Q: The target is a type II toxin-antitoxin system death-on-curing family toxin from Gammaproteobacteria: MIDLDDLTHLTALEIRAIHDSILMGNPGLKGSRPDLSVDSLIGRIHTNLAYQPAASIAEVAALYAEVIARGHVFNDGNKRTALVCMLTFLDLNGYTLKADQNAVADQMVDLAEGKLGRQLFSTWLAPKLLSH

The starting nanobody, numbered sequentially along its chain, is: DVQLQESGGGSVQAGGSLTLSCTASGLIFRIILMGWYRQAPGKERELIATITRPGFIIYKDSVQGRFIITRDNTGDNTKSTVTLQMNRLKPEDTAVYYCNTLDLKDAIQTWGQGTRVTVSS

Structure prediction before any mutation:
């Protein structure tokens, strides 16, 4: 049984570490954007949850993916960062996404481009989450 | 602390294959990313392939389809090993390859000593 008010969330430091690790060696990305935009992502997630409480961990995971993928600057880096952050959030809270990696990538592209809404993405995620 | 032990590498002609291995031991349960970076002379270190604890894989575009990363944990969770199978190697793959782990707590990275890979024409 999971308590949606007692989830382990990622910190800005952790999101930044994931982002920087994934983007190492991409010229222009490290020198083109202020790091302050990464610092605000957790704040946007918590603000959204305060105004629109989630009904499931899949909805919280989808919020992580949406906020980070549609955030700043790094088109490919943002999608990859968003996905790894979502998967890490799930893992910290006792869930593993069991899905074909190419299918997950396609969902992330559609989510980032606005072709897929967060609610439909969470519906797609829910049956694929395995509890530990 | 996390300790890394690297193996593999060496010299091969273009078109050949090499396998790199890296075993992490110690406090491995906090490692969320484990993978390989490379640095060619005069270039910045760059991500080649990394794999998350649940198994999601990220490749540098130029190696996708040629390189295969896998991760295997021992049943008692005391060691985690990543393997990089490098196929259809090209001279531009010549570099020192470094194993790396990212521990989410405090965002700590651990680096291997580096393994030289040389691909001749």
């Amino acid at each position: 049984m999971i308590d949606l008010d007692d989830l382990t969330h990622l910190t800005a430091l952790e999101i930044r570490a994931i982002h920087d690790s994934i983007l190492m060696g991409n010229p222009g990305l490290k020198g083109s954007r202020p790091d302050l935009s990464v610092d605000s992502l957790i704040g946007r997630i918590h603000t959204n949850l305060a105004y629109q409480p989630a009904a499931s961990i899949a909805e919280v995971a989808a919020l992580y993916a949406e906020v980070i993928a549609r955030g700043h600057v790094f088109n490919d880096g943002n999608k990859r960062t968003a996905l790894v952050c979502m998967l890490t959030f799930l893992d910290l809270n006792g869930y593993t996404l069991k899905a074909d990696q190419n299918a997950v990538a396609d969902q992330m592209v559609d989510l980032a481009e606005g072709k897929l809404g967060r609610q439909l993405f969470s519906t797609w995620l829910a049956p694929k989450l395995l509890s530990h | 602390d996390v300790q890394l032990q690297e193996s593999g590498g060496g010299s091969v002609q273009a078109g050949g294959s090499l396998t790199l291995s890296c075993t992490a031991s110690g406090l491995i349960f906090r490692i969320i990313l484990m993978g390989w970076y490379r640095q060619a002379p005069g270039k910045e270190r760059e991500l080649i392939a990394t794999i998350t604890r649940p198994g999601f894989i990220i490749y540098k575009d130029s190696v996708q389809g040629r390189f295969i990363i896998t991760r295997d944990n021992t049943g008692d969770n005391t060691k985690s090993t990543v393997t990089l199978q490098m196929n259809r190697l090209k001279p531009e793959d010549t570099a020192v390859y470094y194993c790396n782990t990212l521990d989410l707590k405090d965002a700590i990275q651990t680096w291997g000593q580096g393994t030289r890979v040389t691909v001749s024409s």

A: All structures and binding changes here are computed predictions, not measurements.

Q: In CDR2, Ile57 hydrogen-bonds through its backbone to the target's Gln101; in CDR3, Leu104 lies against target Glu14 and Leu92. Is p.Ile57Asn + p.Leu104Arg likely to strengthen binding?

A: No, probably neutral, so the starting design remains the current lead. Asn57 adds a hydrogen bond to Gln101, and Arg104 keeps leucine's contacts while forming a salt bridge with Glu14. Losing the binder's Ile58 and Asp61 contacts with target Arg80 may offset this.

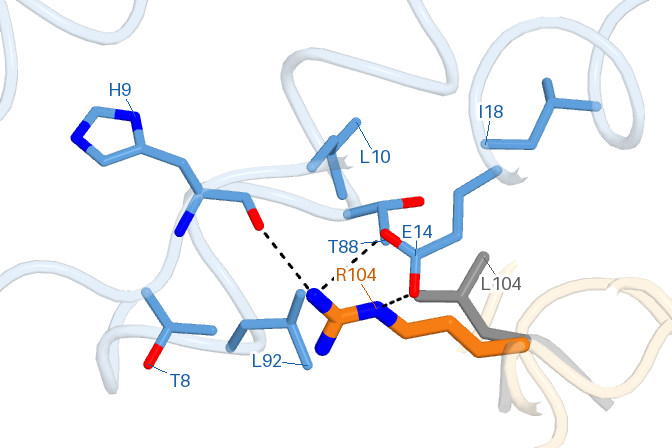
p.Leu104Arg near Glu14 and Leu92, with the old side chain gray, the new one orange and target residues blue. The close-ups each come from a single predicted structure, whose polar contacts are dashed; the text follows the consensus of the predictions, so the two can differ.

Q: Ala107 in CDR3 touches target Leu13. After p.Ile57Leu + p.Ala107Trp, how well does this binder bind?

A: Probably less well than before. Leu57 adds packing against Gln101, and Trp107 reaches target Glu14, Ala17, Ile18 and Thr88. But the binder's Leu102 loses Ala17 and Leu104 loses Glu14, suggesting that the bulky ring displaces its neighbors.

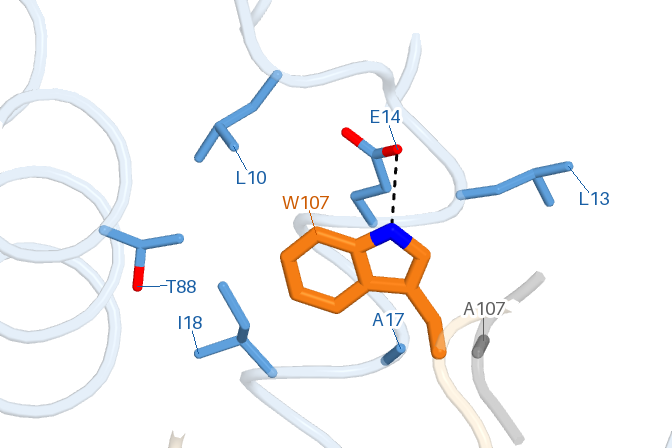
p.Ala107Trp beside target Leu13, Glu14, Ala17 and Ile18.

Q: Ile58 in CDR2 rests on target Ile22 and Arg80. Is the interaction likely to be reinforced by p.Ile58Leu + p.Ala107Thr?

A: Yes, likely reinforced, and this becomes the current lead. Leu58 makes only light contact, but Thr107 spans target Leu13, Glu14 and Ala17, perhaps filling space without crowding. Framework contacts also shift, so neither mutation can claim the gain alone.

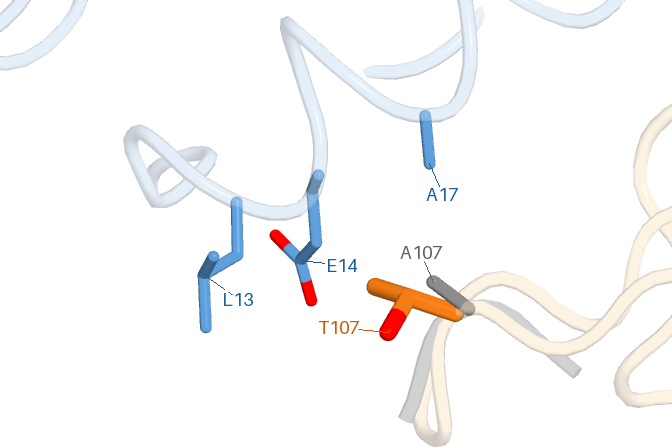
p.Ala107Thr against target Leu13, Glu14 and Ala17.

Q: Phe56 in CDR2 nestles among target Leu83, Leu87, Gln101 and Val104, while Asn100 in CDR3 grazes Ser21. Is p.Phe56Leu + p.Asn100Gln likely to strengthen binding?

A: No, it probably weakens it greatly. The binder docks differently, with Leu56 on target Val84 and Gln100 making no lasting contact. Leucine may fill the largely hydrophobic site less well than an aromatic ring.

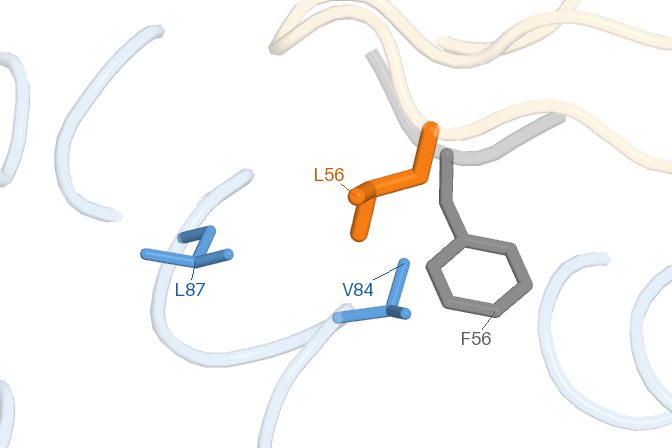
p.Phe56Leu near target Val84 and Leu87, with the old binder overlaid on the new pose.

Q: Ile32 in CDR1 contacts target Ile18 and Thr88. After p.Ile32Leu + p.Phe56Leu, how well does this binder bind?

A: Probably far less well than before. No reliable binding arrangement emerges. Sharing p.Phe56Leu with the previous variant points toward the missing ring, though Leu32 may contribute.

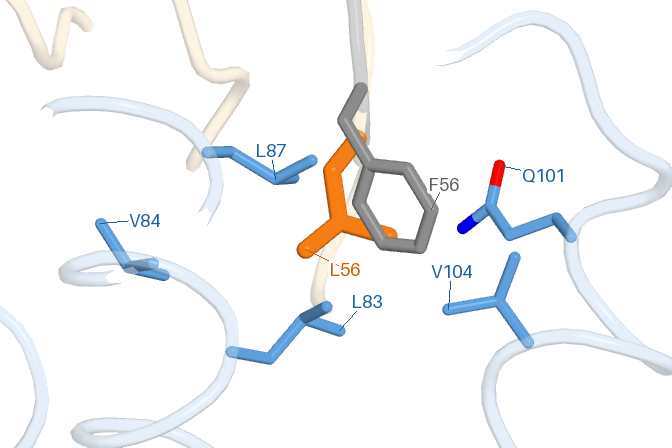
p.Phe56Leu with target Leu83, Leu87, Gln101 and Val104.

Q: Leu33 in CDR1 brushes target Ser21, Ile22 and Val84, and Ile57 retains its backbone bond. Is the interaction likely to be reinforced by p.Leu33Val + p.Ile57Ser?

A: No, likely left as is, and the current lead stays. In a different pose, Val33 meets target Ala17 and Ile18 while Ser57 loses steady contact, possibly an even trade.

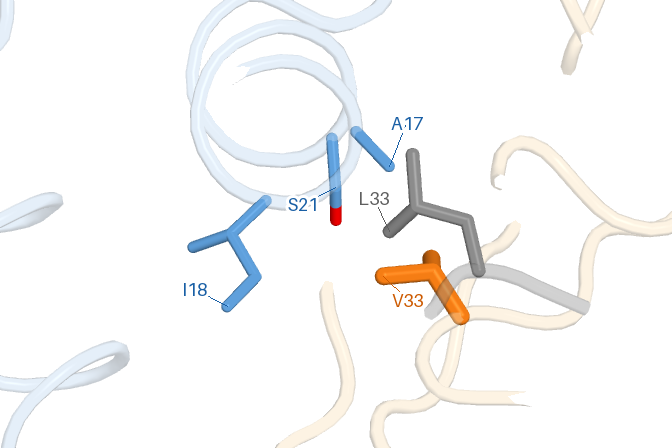
p.Leu33Val near target Ala17, Ile18 and Ser21, with the old binder overlaid on the new pose.

Q: Arg30 in CDR1 has no stable target contact, and Pro54 in CDR2 sits against target Asp91 and Thr96. Is p.Arg30Ser + p.Pro54Thr likely to strengthen binding?

A: Yes, likely, making this the current lead. Ser30 stays free and Thr54 keeps proline's partners, so the contacts do not explain the gain. Replacing a rigid proline might let the loop settle better.

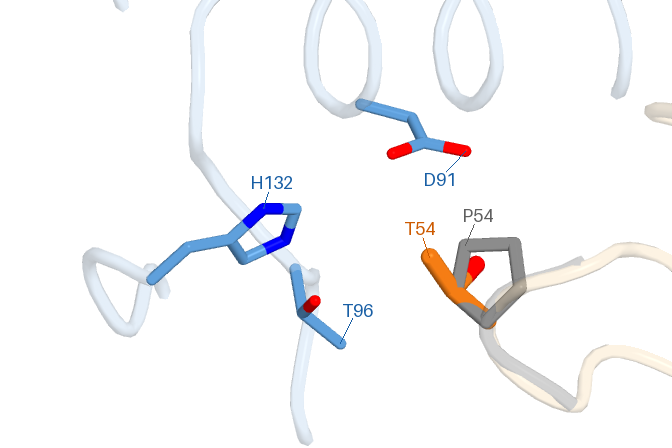
p.Pro54Thr beside target Asp91, Thr96 and His132.

Q: Thr52 in CDR2 just reaches target Val84, and Ile57 bonds to Gln101. After p.Thr52Glu + p.Ile57Leu, how well does this binder bind?

A: Probably much less well than before, with no dependable placement on the target. A charge beside hydrophobic Val84 could be costly, although Leu57 also appeared in an earlier variant predicted to be weaker.

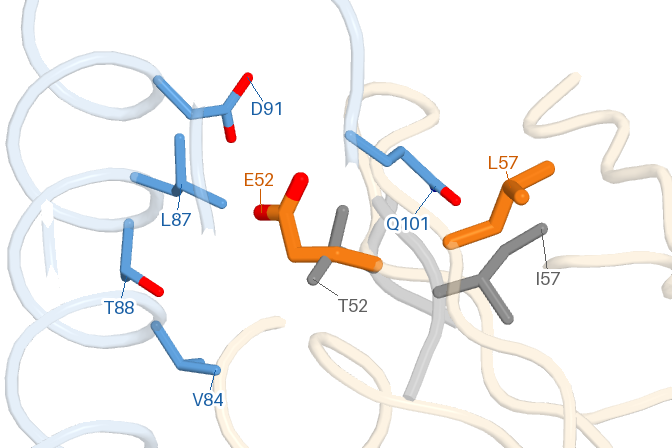
p.Thr52Glu + p.Ile57Leu with target Val84, Leu87 and Gln101.

Q: Thr54 touches target Asp91 and Thr96, and Phe56 occupies its hydrophobic site. Is the interaction likely to be reinforced by p.Thr54Asp + p.Phe56Lys?

A: No, likely severely undermined. The prediction cannot place the binder with confidence. Asp54 may repel Asp91, and Lys56 would bring a charge into a greasy patch.

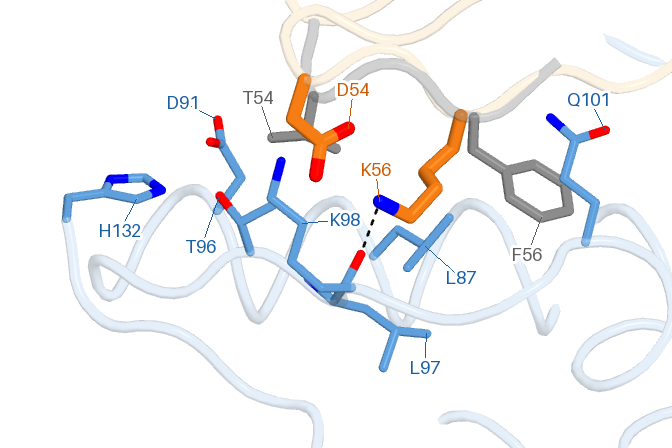
p.Thr54Asp + p.Phe56Lys with target Leu87, Asp91, Thr96 and Gln101.

Q: With Thr52 near target Val84 and Phe56 in that same site, is p.Thr52Asp + p.Phe56Met likely to strengthen binding?

A: No, it probably weakens it sharply. Asp52 only skims target Leu87, and Met56 keeps Leu87, Gln101 and Val104 but loses Leu83. Flexible methionine may be a poor substitute for the ring, and an acid at 52 again faces nonpolar surface.

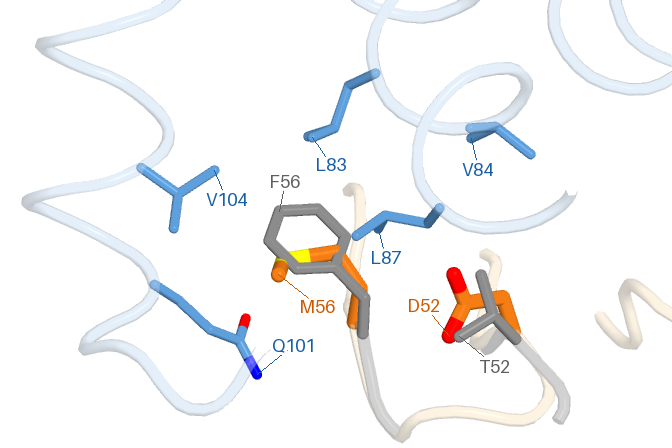
p.Thr52Asp + p.Phe56Met near target Leu83, Val84, Leu87 and Val104.

Q: Gly55 in CDR2 lightly touches target Gln101, Ile57's bonding partner. After p.Gly55Leu + p.Ile57Val, how well does this binder bind?

A: Probably far less well than before. Leu55 finds no steady partner, and Val57 loses the backbone bond. Glycine may permit a loop shape that leucine cannot adopt.

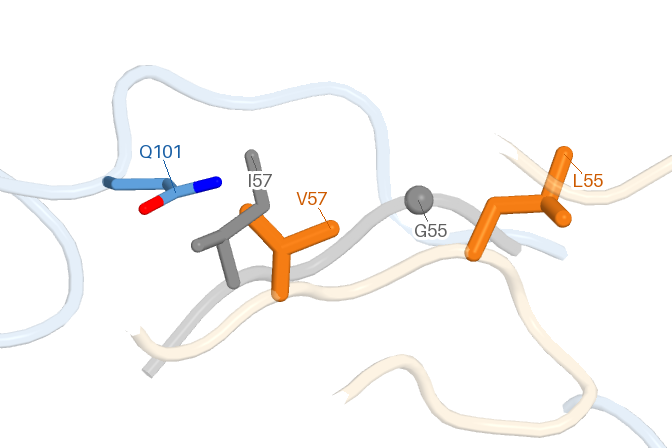
p.Gly55Leu + p.Ile57Val near target Gln101.

Q: Leu58 now lies on target Ile22 and Arg80, and Thr107 on Leu13, Glu14 and Ala17. Is the interaction likely to be reinforced by p.Leu58Val + p.Thr107Ile?

A: No, likely undermined. Val58 loses Ile22 and Ile107 loses Ala17. Valine may be too short, and isoleucine may fit this helix face less neatly than the smaller, polar threonine.

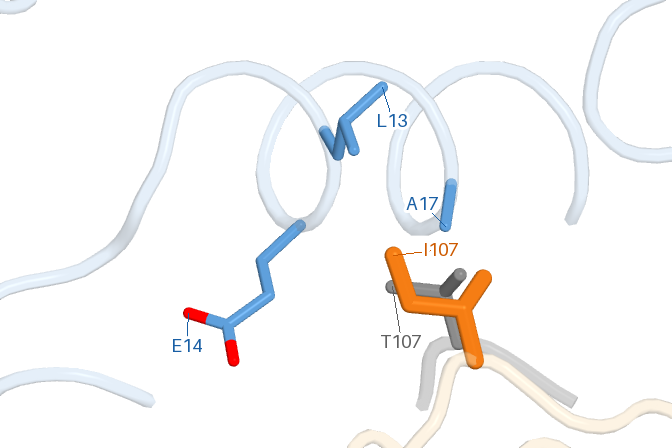
p.Thr107Ile beside target Leu13, Glu14 and Ala17.

Q: Arg53 in CDR2 forms a salt bridge with target Asp91, and Gln109 in CDR3 grazes Ser21. Is p.Arg53Tyr + p.Gln109Leu likely to strengthen binding?

A: No, it probably weakens it considerably. Leu109 settles against target Ser21 and Pro27, but Tyr53 holds nothing, and the binder's Thr54, Leu104 and Thr107 each lose contact with a partner. The charge pair may help anchor the interface.

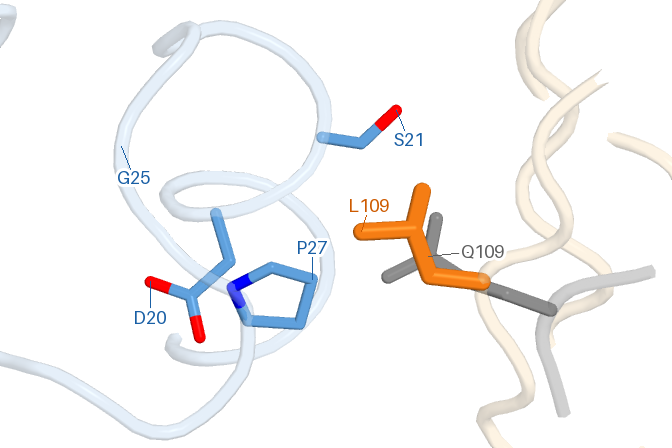
p.Gln109Leu near target Ser21 and Pro27.

Q: Asp106 and Ile108 in CDR3 have no steady target contacts. After p.Asp106Thr + p.Ile108Lys, how well does this binder bind?

A: Probably better than before, so this becomes the current lead. Neither new residue engages the target, but the binder's Leu104 gains target Thr88 and Gln109 sits closer against Ser21. The effect may be indirect, through loop shape or charge.

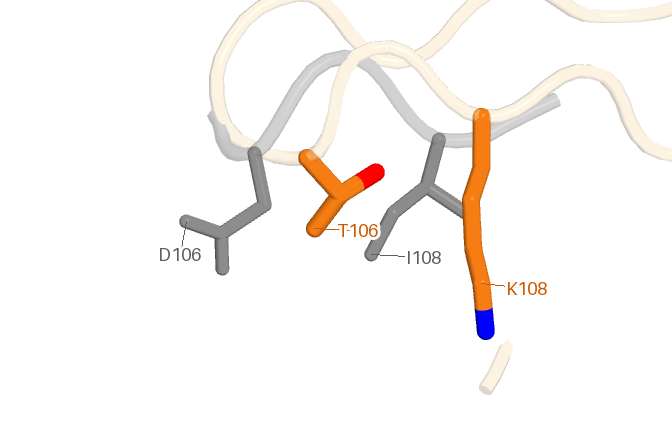
p.Asp106Thr + p.Ile108Lys, with no target residue close enough to draw.

Q: Thr54 meets target Asp91 and Thr96, while Leu104 covers Glu14, Thr88 and Leu92. Is the interaction likely to be reinforced by p.Thr54Leu + p.Leu104Asn?

A: No, likely badly undermined. The pose changes, with Leu54 on target Leu87, Thr88 and Asp91, and Asn104 hydrogen-bonding to Glu14 and the His9 backbone. Asparagine may be too short and polar to cover Leu92, as leucine and arginine both do.

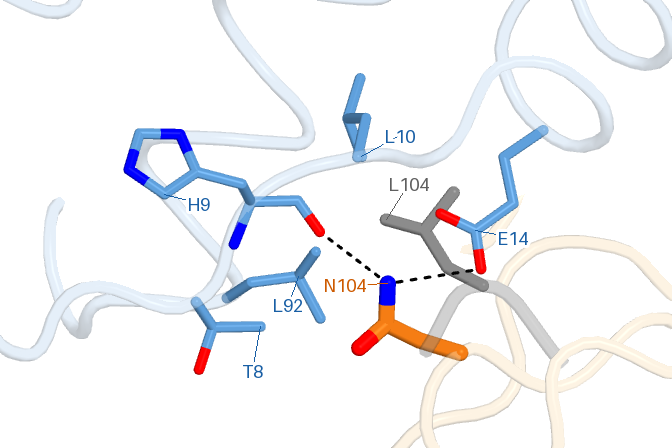
p.Leu104Asn near target His9, Glu14 and Leu92, with the old binder overlaid on the new pose.

Q: Leu102 in CDR3 contacts target Ala17, Ile18 and Ser21, and Thr54 still has Asp91 and Thr96. Is p.Thr54Ser + p.Leu102Tyr likely to strengthen binding?

A: No, it probably weakens it greatly. Ser54 merely brushes Thr96, and both Tyr102 and the binder's Ile32 lose Ile18. Tyrosine may be too bulky here, and serine lacks threonine's methyl group for packing.

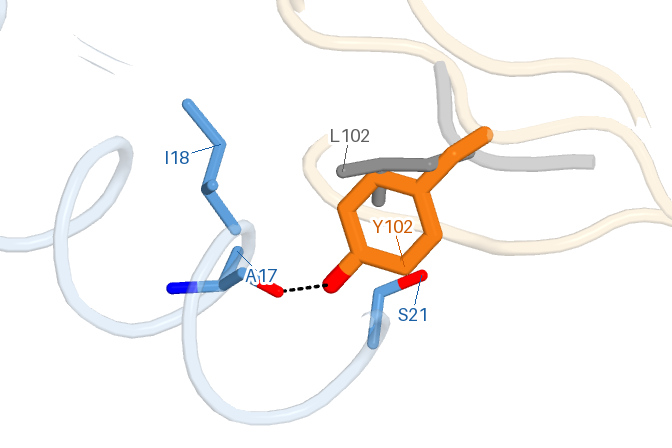
p.Leu102Tyr beside target Ala17, Ile18 and Ser21.

Q: Which design comes out best?

A: The one carrying p.Arg30Ser + p.Pro54Thr + p.Ile58Leu + p.Asp106Thr + p.Ala107Thr + p.Ile108Lys. It has a confidently modelled interface and is predicted to bind far better than the start: DVQLQESGGGSVQAGGSLTLSCTASGLIFSIILMGWYRQAPGKERELIATITRTGFILYKDSVQGRFIITRDNTGDNTKSTVTLQMNRLKPEDTAVYYCNTLDLKTTKQTWGQGTRVTVSS

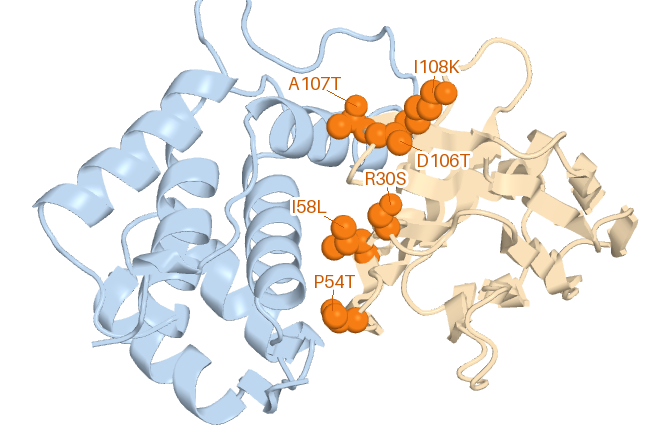
The final complex, with the target pale blue, the binder pale orange and the changed side chains as orange spheres.

Q: What does this target want from a binder?

A: The predictions favor nonpolar packing on its helices: binder Phe56 against Leu83, Leu87 and Val104, Ile32 and Leu102 on Ile18, Leu58 on Ile22, and a long side chain at 104 over Leu92. Polar links frame these, from binder Arg53 to Asp91, Asp61 to Arg80, Tyr37 to Ser21, and the backbone at 57 to Gln101. Compact threonines suit 54 and 107, and glycine suits 55.

They disfavor replacing Phe56 or Arg53, acids at 52 or 54, asparagine at 104, and large rings at 102 or 107. Since the mutations come in pairs, each preference is an inference.